# Side-chain swaps in a nanobody designed against an acylphosphatase

Target, an acylphosphatase from Schleiferiaceae: MFKCIKAKVYGKVQGVYFRQYTLLKARELNLVGYVRNEPDGTVLTYAQGFDDQLQEFIKFLHEGSPASHVERVEWEYVPLHFFQNFQVIR

Starting nanobody (VHH), numbered sequentially along the chain: EVQLVESGGGLVQPGGSLRLSCAASGGTSSIIMMGWFRQAPGKEREFVAAIRMSDGSTAYADSVKGRFTISADNSKNTAYLQMNSLKPEDTAVYYCAKLGSRNNIDWGQGTLVTVSS

Predicted complex (target, then binder):
């Protein structure tokens, strides 16, 4: 299945290279979308691709970057979107 | 430079069929996925179908399931979209897309499909 997810990542997830590791993981899994720091201290990400790869991506979100501490991940399937690639948005 | 050459668009009556082709040439990376998106006048570009080249897994938008079939010929770096039972709401410019191993989508210039009596 080709799907899109929206995820919000809570914890010590900003200022710890979380977005850069997310970009690398999305590229490894052939996903498109983006990742962004949110004003509330969370990380927001959209990822789109085949669902088997999306499940690996969600597993990564629970692990995070080496310097991060992920407390929880809230995610849901959302409608498909147009994405050109996977981007880090500042 | 990667080039995607679409063909097969045209004018067709409701209930008719068309077969779109998209041949990828140029570029240096392996093709991970090929697919189609479409854009109707005044609407956003929407997903139609995709095929993962490594295992042939397919995906379709709900609006085209059962009517459209995506396939691929890896030896020719070509994807095909067989469109059956066409409806006026399928009228759009159909864009071929290729995802390469560098995580970039290359797009074709589009081919117009018009479904009208």
């Amino acid at each position: 299945m080709f799907k899109c997810i929206k995820a919000k990542v809570y914890g010590k997830v900003q200022g710890v290279y979380f977005r850069q590791y997310t970009l690398l993981k999305a590229r490894e899994l052939n996903l498109v979308g983006y990742v962004r720091n949110e004003p509330d201290g969370t990380v927001l990400t959209y990822a789109q691709g085949f669902d088997d790869q999306l499940q690996e991506f969600i597993k990564f979100l629970h692990e995070g970057s080496p310097a991060s501490h992920v407390e929880r991940v809230e995610w849901e399937y959302v409608p498909l979107h147009f994405f050109q690639n996977f981007q880090v948005i500042r | 430079e990667v080039q995607l050459v679409e063909s097969g668009g045209g004018l067709v009556q409701p209930g008719g069929s068309l077969r779109l082709s998209c041949a990828a040439s140029g570029g240096t990376s392996s093709i991970i996925m090929m697919g189609w998106f479409r854009q109707a006048p005044g609407k956003e570009r929407e997903f139609v179908a995709a095929i993962r080249m490594s295992d042939g897994s397919t995906a379709y938008a709900d609006s085209v399931k059962g009517r459209f079939t995506i396939s691929a010929d890896n030896s020719k770096n070509t994807a095909y979209l067989q469109m059956n039972s066409l409806k006026p709401e399928d009228t759009a410019v159909y864009y071929c897309a290729k995802l390469g191993s560098r995580n970039n989508i290359d797009w074709g210039q589009g081919t117009l499909v018009t479904v009208s009596s």

All structures and binding outcomes here were computer predictions, not measurements.

## Round 1: Ser57Lys

Ser57Lys was predicted to bind far better than the starting design, and became the template for subsequent swaps. In CDR2, Ser57 had rested against target Phe50. Lysine kept that contact and added a salt bridge to target Asp52, already paired with binder Arg52. Its long, positively charged side chain probably suited an aromatic ring with an acid nearby.

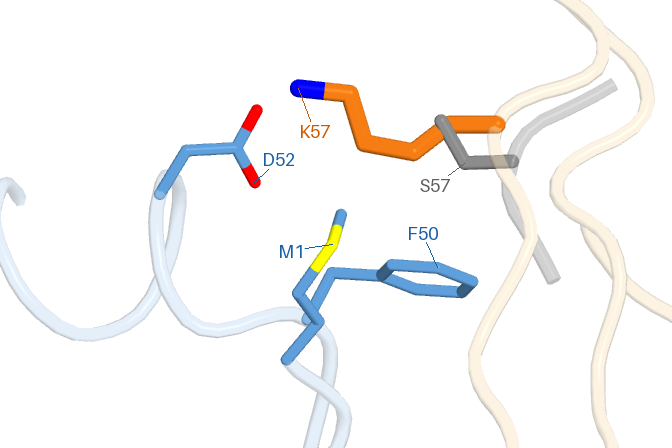
Ser57Lys near target Met1, Phe50 and Asp52, with the old side chain gray, the new one orange and target residues blue. The close-ups each come from a single predicted structure, whose polar contacts are dashed; only those that persist from model to model count as bonds in the text.

## Round 2: Leu99Phe + Ile105Val

Leu99Phe + Ile105Val seemed to hurt predicted binding severely and was dropped. Both positions lay in CDR3. Residue 99 exchanged its contact with target Asn30 for one with target Val32. Residue 105 lost target Val32 and one hydrogen bond to target Gln84, but kept its packing and backbone pairing with that glutamine. This round alone could not apportion the loss.

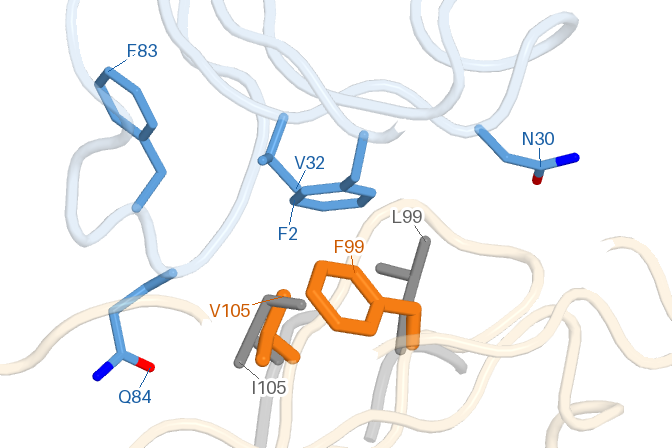
Leu99Phe + Ile105Val with target Phe2, Asn30, Val32, Phe83 and Gln84.

## Round 3: Met33Arg

With Met33Arg, the binder was expected to hold the target far less strongly, and the template stood. Met33, in CDR1, had lain against target Phe2 and Phe50, whereas the arginine variant could not be placed reliably. A charged group was probably ill suited to this hydrophobic pair of rings.

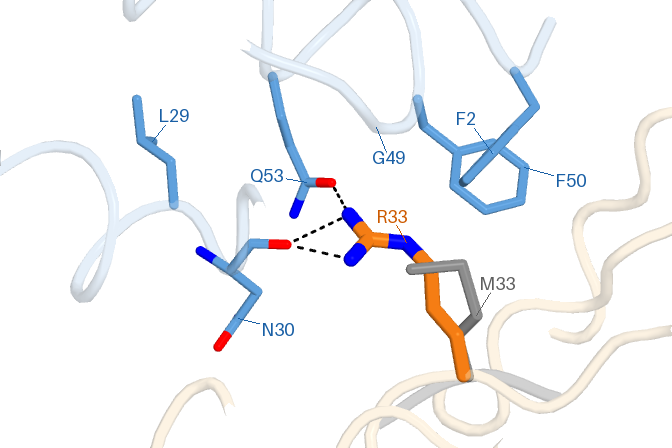
Met33Arg with target Phe2, Asn30, Phe50 and their neighbors.

## Round 4: Ile32Thr

Ile32Thr brought a large loss in computed affinity and was discarded. Both side chains touched target Asn30 from CDR1, but the contacts of binder Asn103 shifted. It lost its hydrogen bond to the backbone of target Phe86, gaining one to the backbone of target Ala26 and a contact with Asn30. A polar group at position 32 may have unsettled the way CDR3 sat.

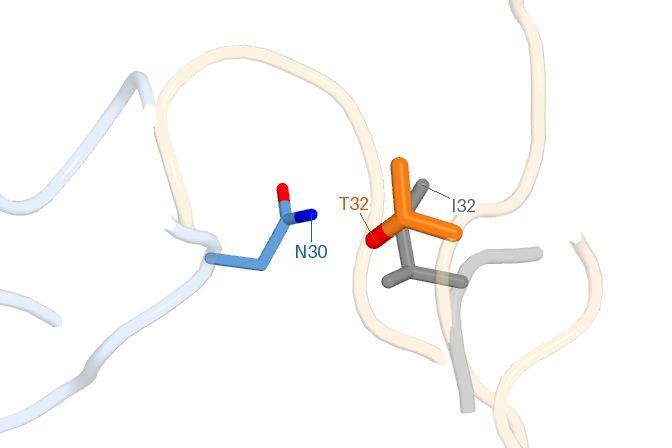
Ile32Thr beside target Asn30.

## Round 5: Arg52Lys + Ala59Thr

Between the template and Arg52Lys + Ala59Thr, the template was by far the better predicted binder and was kept. In CDR2, Arg52 had contacted target Phe50, formed a salt bridge with Asp52 and hydrogen-bonded to Gln53. Binder Ala59 had fitted against target Met1, Phe2 and Phe50. The variant yielded no dependable complex. Lysine may have been unable to replace arginine's several hydrogen-bond donors, or threonine may have crowded a close fit.

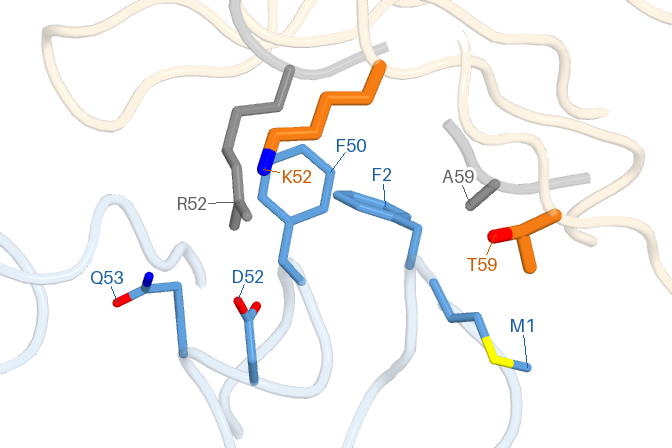
Arg52Lys + Ala59Thr with target Met1, Phe2, Phe50, Asp52 and Gln53.

## Round 6: Asn104Ser

Asn104Ser appeared to matter little for predicted binding, so the template was unchanged. This CDR3 asparagine had only grazed target Gln84, and serine similarly brushed Gln84 and Asn85. Such marginal contact probably explained why either small polar residue served.

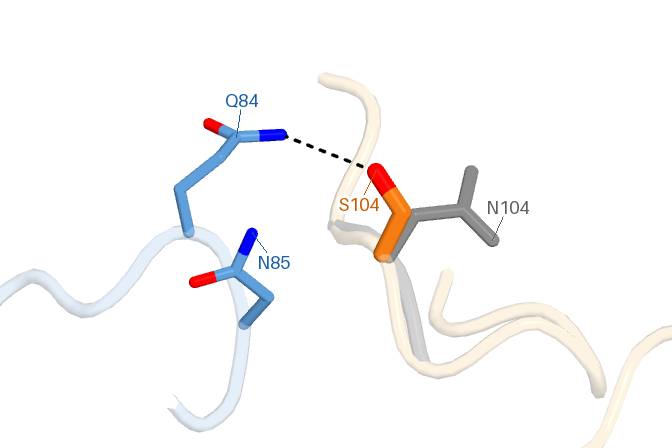
Asn104Ser near target Gln84 and Asn85.

## Round 7: Ile32Leu + Thr58Ile

Carrying Ile32Leu + Thr58Ile, the binder was predicted to bind less strongly, and neither swap was retained. Leucine made only glancing contact with target Asn30, where isoleucine had packed. Position 58, in CDR2, scarcely reached target Phe50 with either side chain. Losing the β-branched shape at position 32 was a plausible cause, although the swaps were not separated.

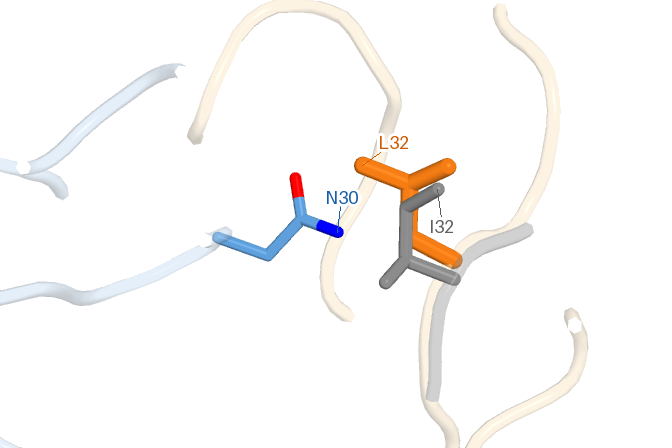
The Ile32Leu swap of this pair beside target Asn30.

## Round 8: Lys57Tyr

Lys57Tyr lowered modelled affinity, and lysine stayed. Tyrosine preserved the contact with target Phe50 and added a hydrogen bond to the backbone of target Met1, but gave up the salt bridge to Asp52. Serine, lysine and tyrosine had all reached Phe50, so the charge pair was the likeliest source of lysine's advantage.

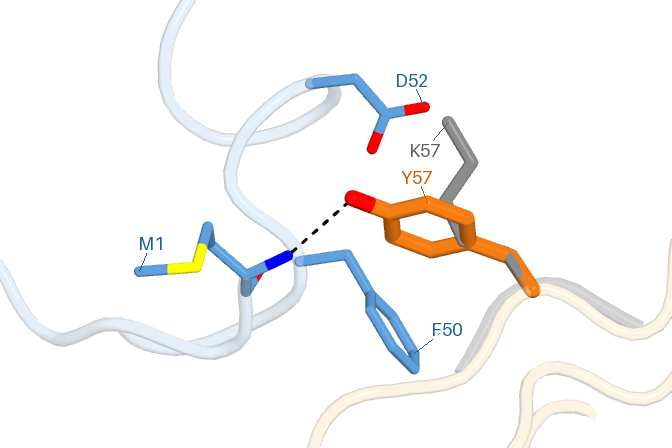
Lys57Tyr with target Met1, Phe50 and Asp52.

## Round 9: Arg52Tyr

Compared with Arg52Tyr, the template was predicted to be much the better binder and remained in place. No trustworthy arrangement emerged for the variant. Arginine had engaged target Phe50, Asp52 and Gln53 at once, and a neutral, rigid ring presumably could not reproduce that mix of packing, charge pairing and hydrogen bonding.

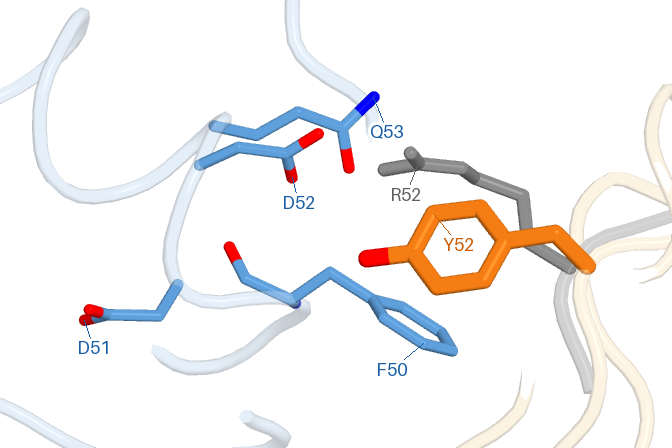
Arg52Tyr, laid onto the template's pose, with target Phe50, Asp51, Asp52 and Gln53.

## Round 10: Asn103Ala

Asn103Ala appeared highly damaging to predicted binding and was set aside. From CDR3, asparagine had packed against target Arg27 and Asn85 and hydrogen-bonded to the backbones of Leu31 and Phe86. Alanine made only faint contacts with target Leu31, Val32 and Gln84 through Phe86. The amide, able both to donate and to accept hydrogen bonds, probably anchored the loop to exposed target backbone.

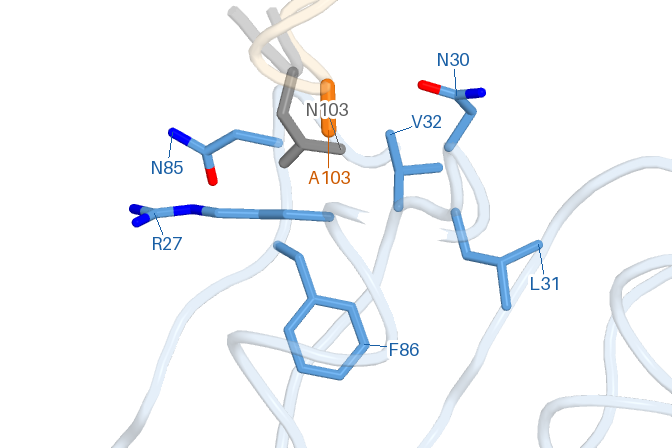
Asn103Ala with target Arg27, Asn30, Leu31, Val32, Asn85 and Phe86.

## Round 11: Ala50Leu

With Ala50Leu, binding was expected to be far weaker, and the template was retained. Binder Ala50, in CDR2, had lightly touched target Phe2 and Phe50. The leucine variant had no reliable bound structure, suggesting that this light contact had not signaled room for a larger side chain.

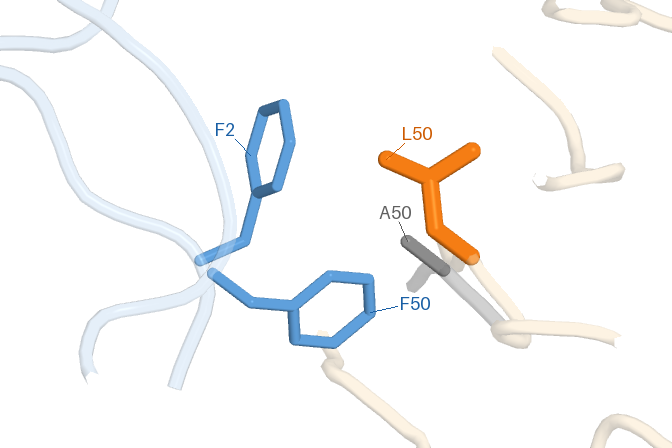
Ala50Leu facing target Phe2 and Phe50.

## Round 12: Met33Trp + Ala50Leu

Met33Trp + Ala50Leu showed a large drop in computed affinity and was not adopted. Trp33 contacted target Phe50 but lost Phe2, against which binder Leu50 now packed. Elsewhere, binder Arg52 lost its hydrogen bond to target Gln53, Lys57 its salt bridge to target Asp52, and Asn103 its bond to the target Phe86 backbone. The added bulk may have displaced the binder. Since Ala50Leu had already fared badly alone, tryptophan's own effect remained unclear.

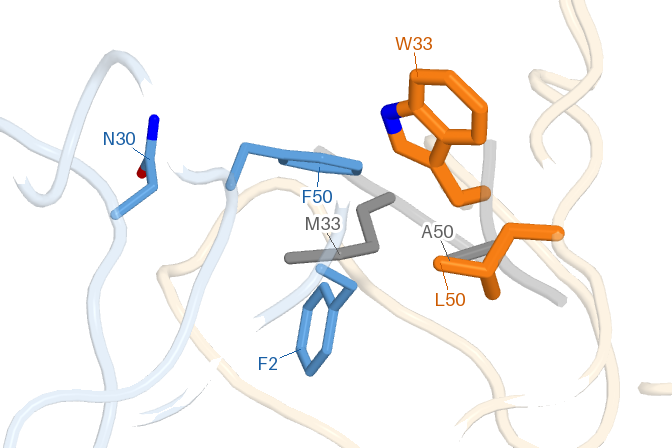
Met33Trp + Ala50Leu with target Phe2, Asn30 and Phe50.

## Round 13: Arg52Lys + Asn103Met

Set against Arg52Lys + Asn103Met, the template was the far stronger predicted binder and was kept. The variant could not be positioned with confidence. Both swaps altered polar anchors: the arginine serving target Asp52 and Gln53, and the asparagine bonded to the target Leu31 and Phe86 backbones. Methionine could not replace those amide bonds, but the two swaps' shares of the loss were unresolved.

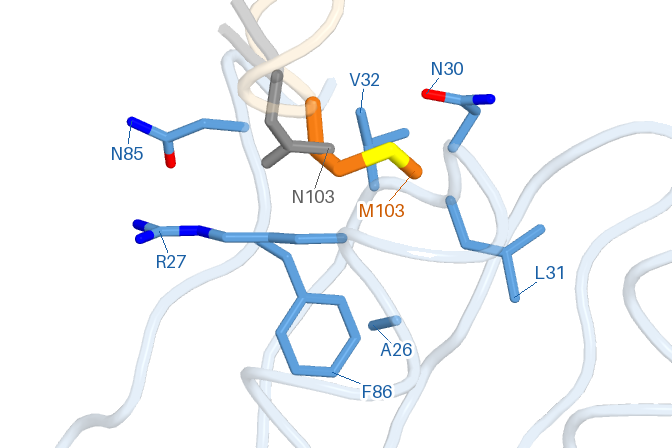
The Asn103Met swap of this pair, laid onto the template's pose, with target Arg27, Leu31, Asn85, Phe86 and their neighbors.

## Round 14: Ile105Val

Ile105Val seemed to help predicted binding, and this variant became the template. Valine kept the packing and backbone pairing with target Gln84, while losing a second hydrogen bond to it and the contact with target Val32. These contacts did not explain the gain. The result did implicate Leu99Phe in the loss of round 2, where the same valine had been added to the same template.

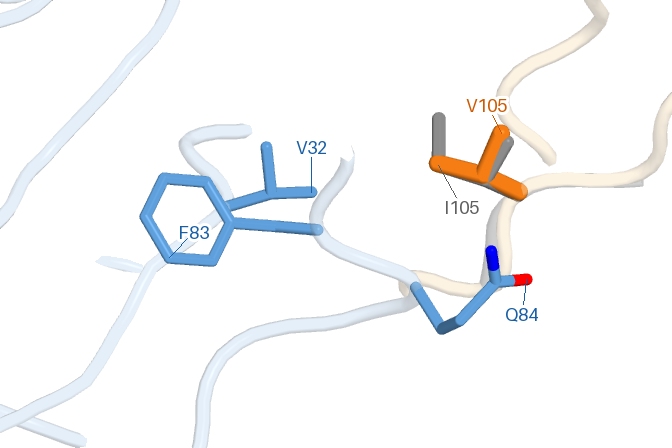
Ile105Val with target Val32, Phe83 and Gln84.

## Round 15: Ile32Val

With Ile32Val, the binder was expected to bind about as strongly as before, and the template kept isoleucine. Valine maintained the contact with target Asn30, and neighboring binder Met33 picked up packing against target Phe2. Alongside the similarly shaped but polar threonine of round 4, this suggested that the position preferred a nonpolar side chain but did not need isoleucine's extra carbon.

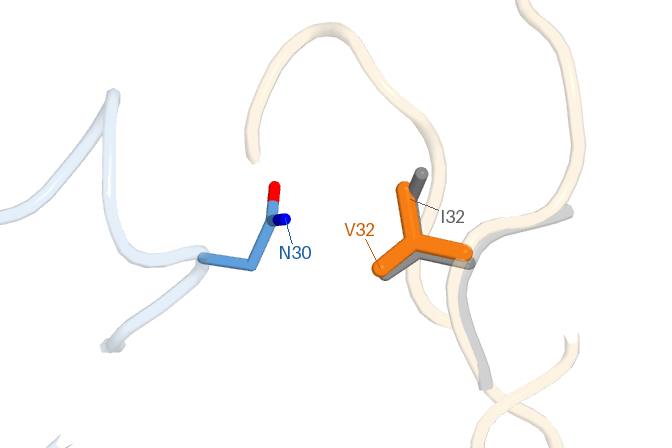
Ile32Val beside target Asn30.

## Round 16: Val105Tyr

Val105Tyr caused a large fall in modelled affinity, and valine stayed. Tyrosine restored the contact with target Val32 and the second hydrogen bond to Gln84. Binder Asn104 also gained a bond to target Gln84, and Met33 a contact with target Phe2. However, binder Ala50 lost its packing on target Phe50, and Asn103 its bond to the target Phe86 backbone. The large ring may have pushed CDR3 out of place, consistent with the predicted order of valine, then isoleucine, then tyrosine.

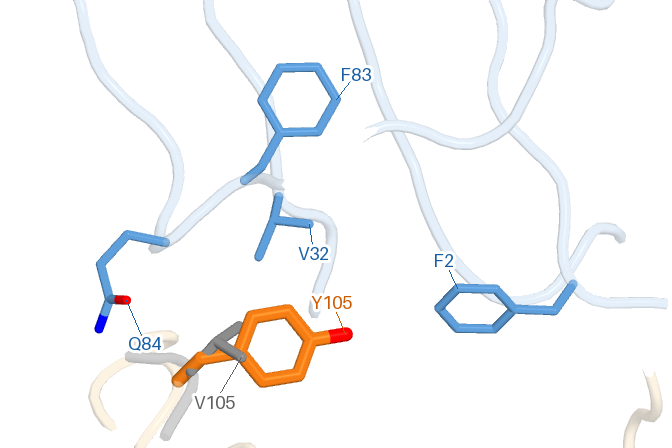
Val105Tyr with target Phe2, Val32, Phe83 and Gln84.

## Round 17: Ile32Val + Arg102Asp

Of the template and Ile32Val + Arg102Asp, the variant was the better predicted binder, and both swaps were carried forward. Binder Val32 again contacted target Asn30, and Met33 again gained target Phe2. Position 102, in CDR3, made no persistent target contact as either residue. Because Ile32Val alone had changed little, the gain pointed to Arg102Asp, by itself or together with valine. The charge reversal may have acted through loop shape or longer-range electrostatics, but the contacts offered no explanation.

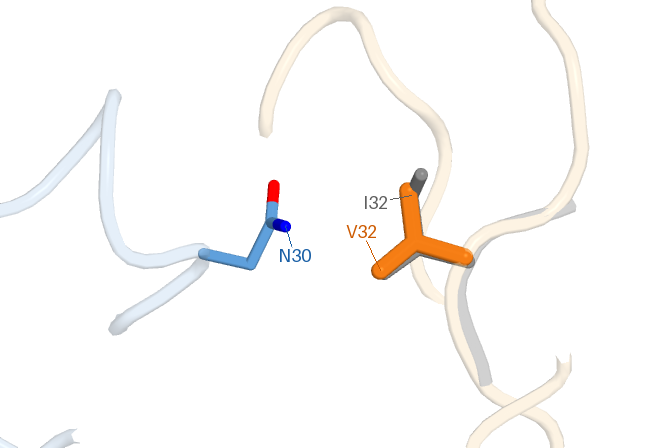
The Ile32Val swap of this pair beside target Asn30.

## The best design and what the predictions favored

The best design carried Ile32Val + Ser57Lys + Arg102Asp + Ile105Val. It had a confidently modelled interface and was predicted to bind far better than the starting nanobody.

Final sequence: EVQLVESGGGLVQPGGSLRLSCAASGGTSSIVMMGWFRQAPGKEREFVAAIRMSDGKTAYADSVKGRFTISADNSKNTAYLQMNSLKPEDTAVYYCAKLGSDNNVDWGQGTLVTVSS

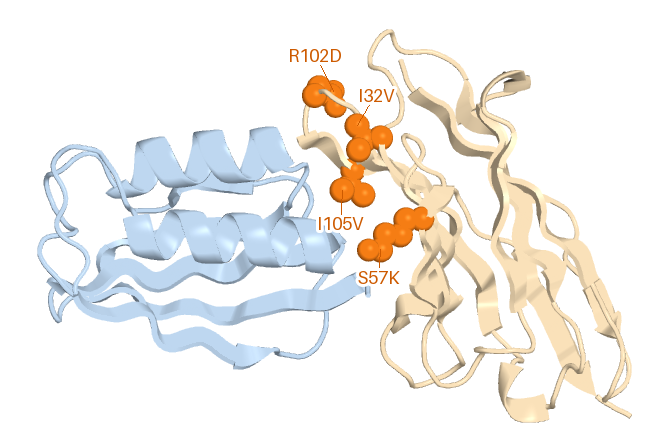
The final complex, with the target pale blue, the binder pale orange and side chains that differ from the start shown as orange spheres.

Around target Phe2 and Phe50, the predictions favored a close hydrophobic fit from binder Met33, Ala50 and Ala59. At the adjacent target Asp52, they favored two positive partners: Arg52, which also bonded to target Gln53, and Lys57, the source of the one large gain.

In CDR3, they favored the Asn103 amide against the target Leu31 and Phe86 backbones, and a compact Val105 pairing with target Gln84. Target Asn30 was best met by aliphatic residues, with valine or isoleucine at binder position 32 and leucine at 99. Binder position 104 tolerated serine, and Asp102 was favored alongside Val32. Framework residues Phe37, Arg45, Phe47 and Trp107, which were never varied, completed the interface against target Phe2, Leu80, Phe82 and Gln84.

The predictions disfavored a positive charge at binder position 33, a polar residue at 32, extra bulk at 50 or 105 and probably at 99, and every tested variant lacking Arg52 or Asn103. Preserving the salt bridges and backbone hydrogen bonds appeared to matter more than adding contacts with larger side chains.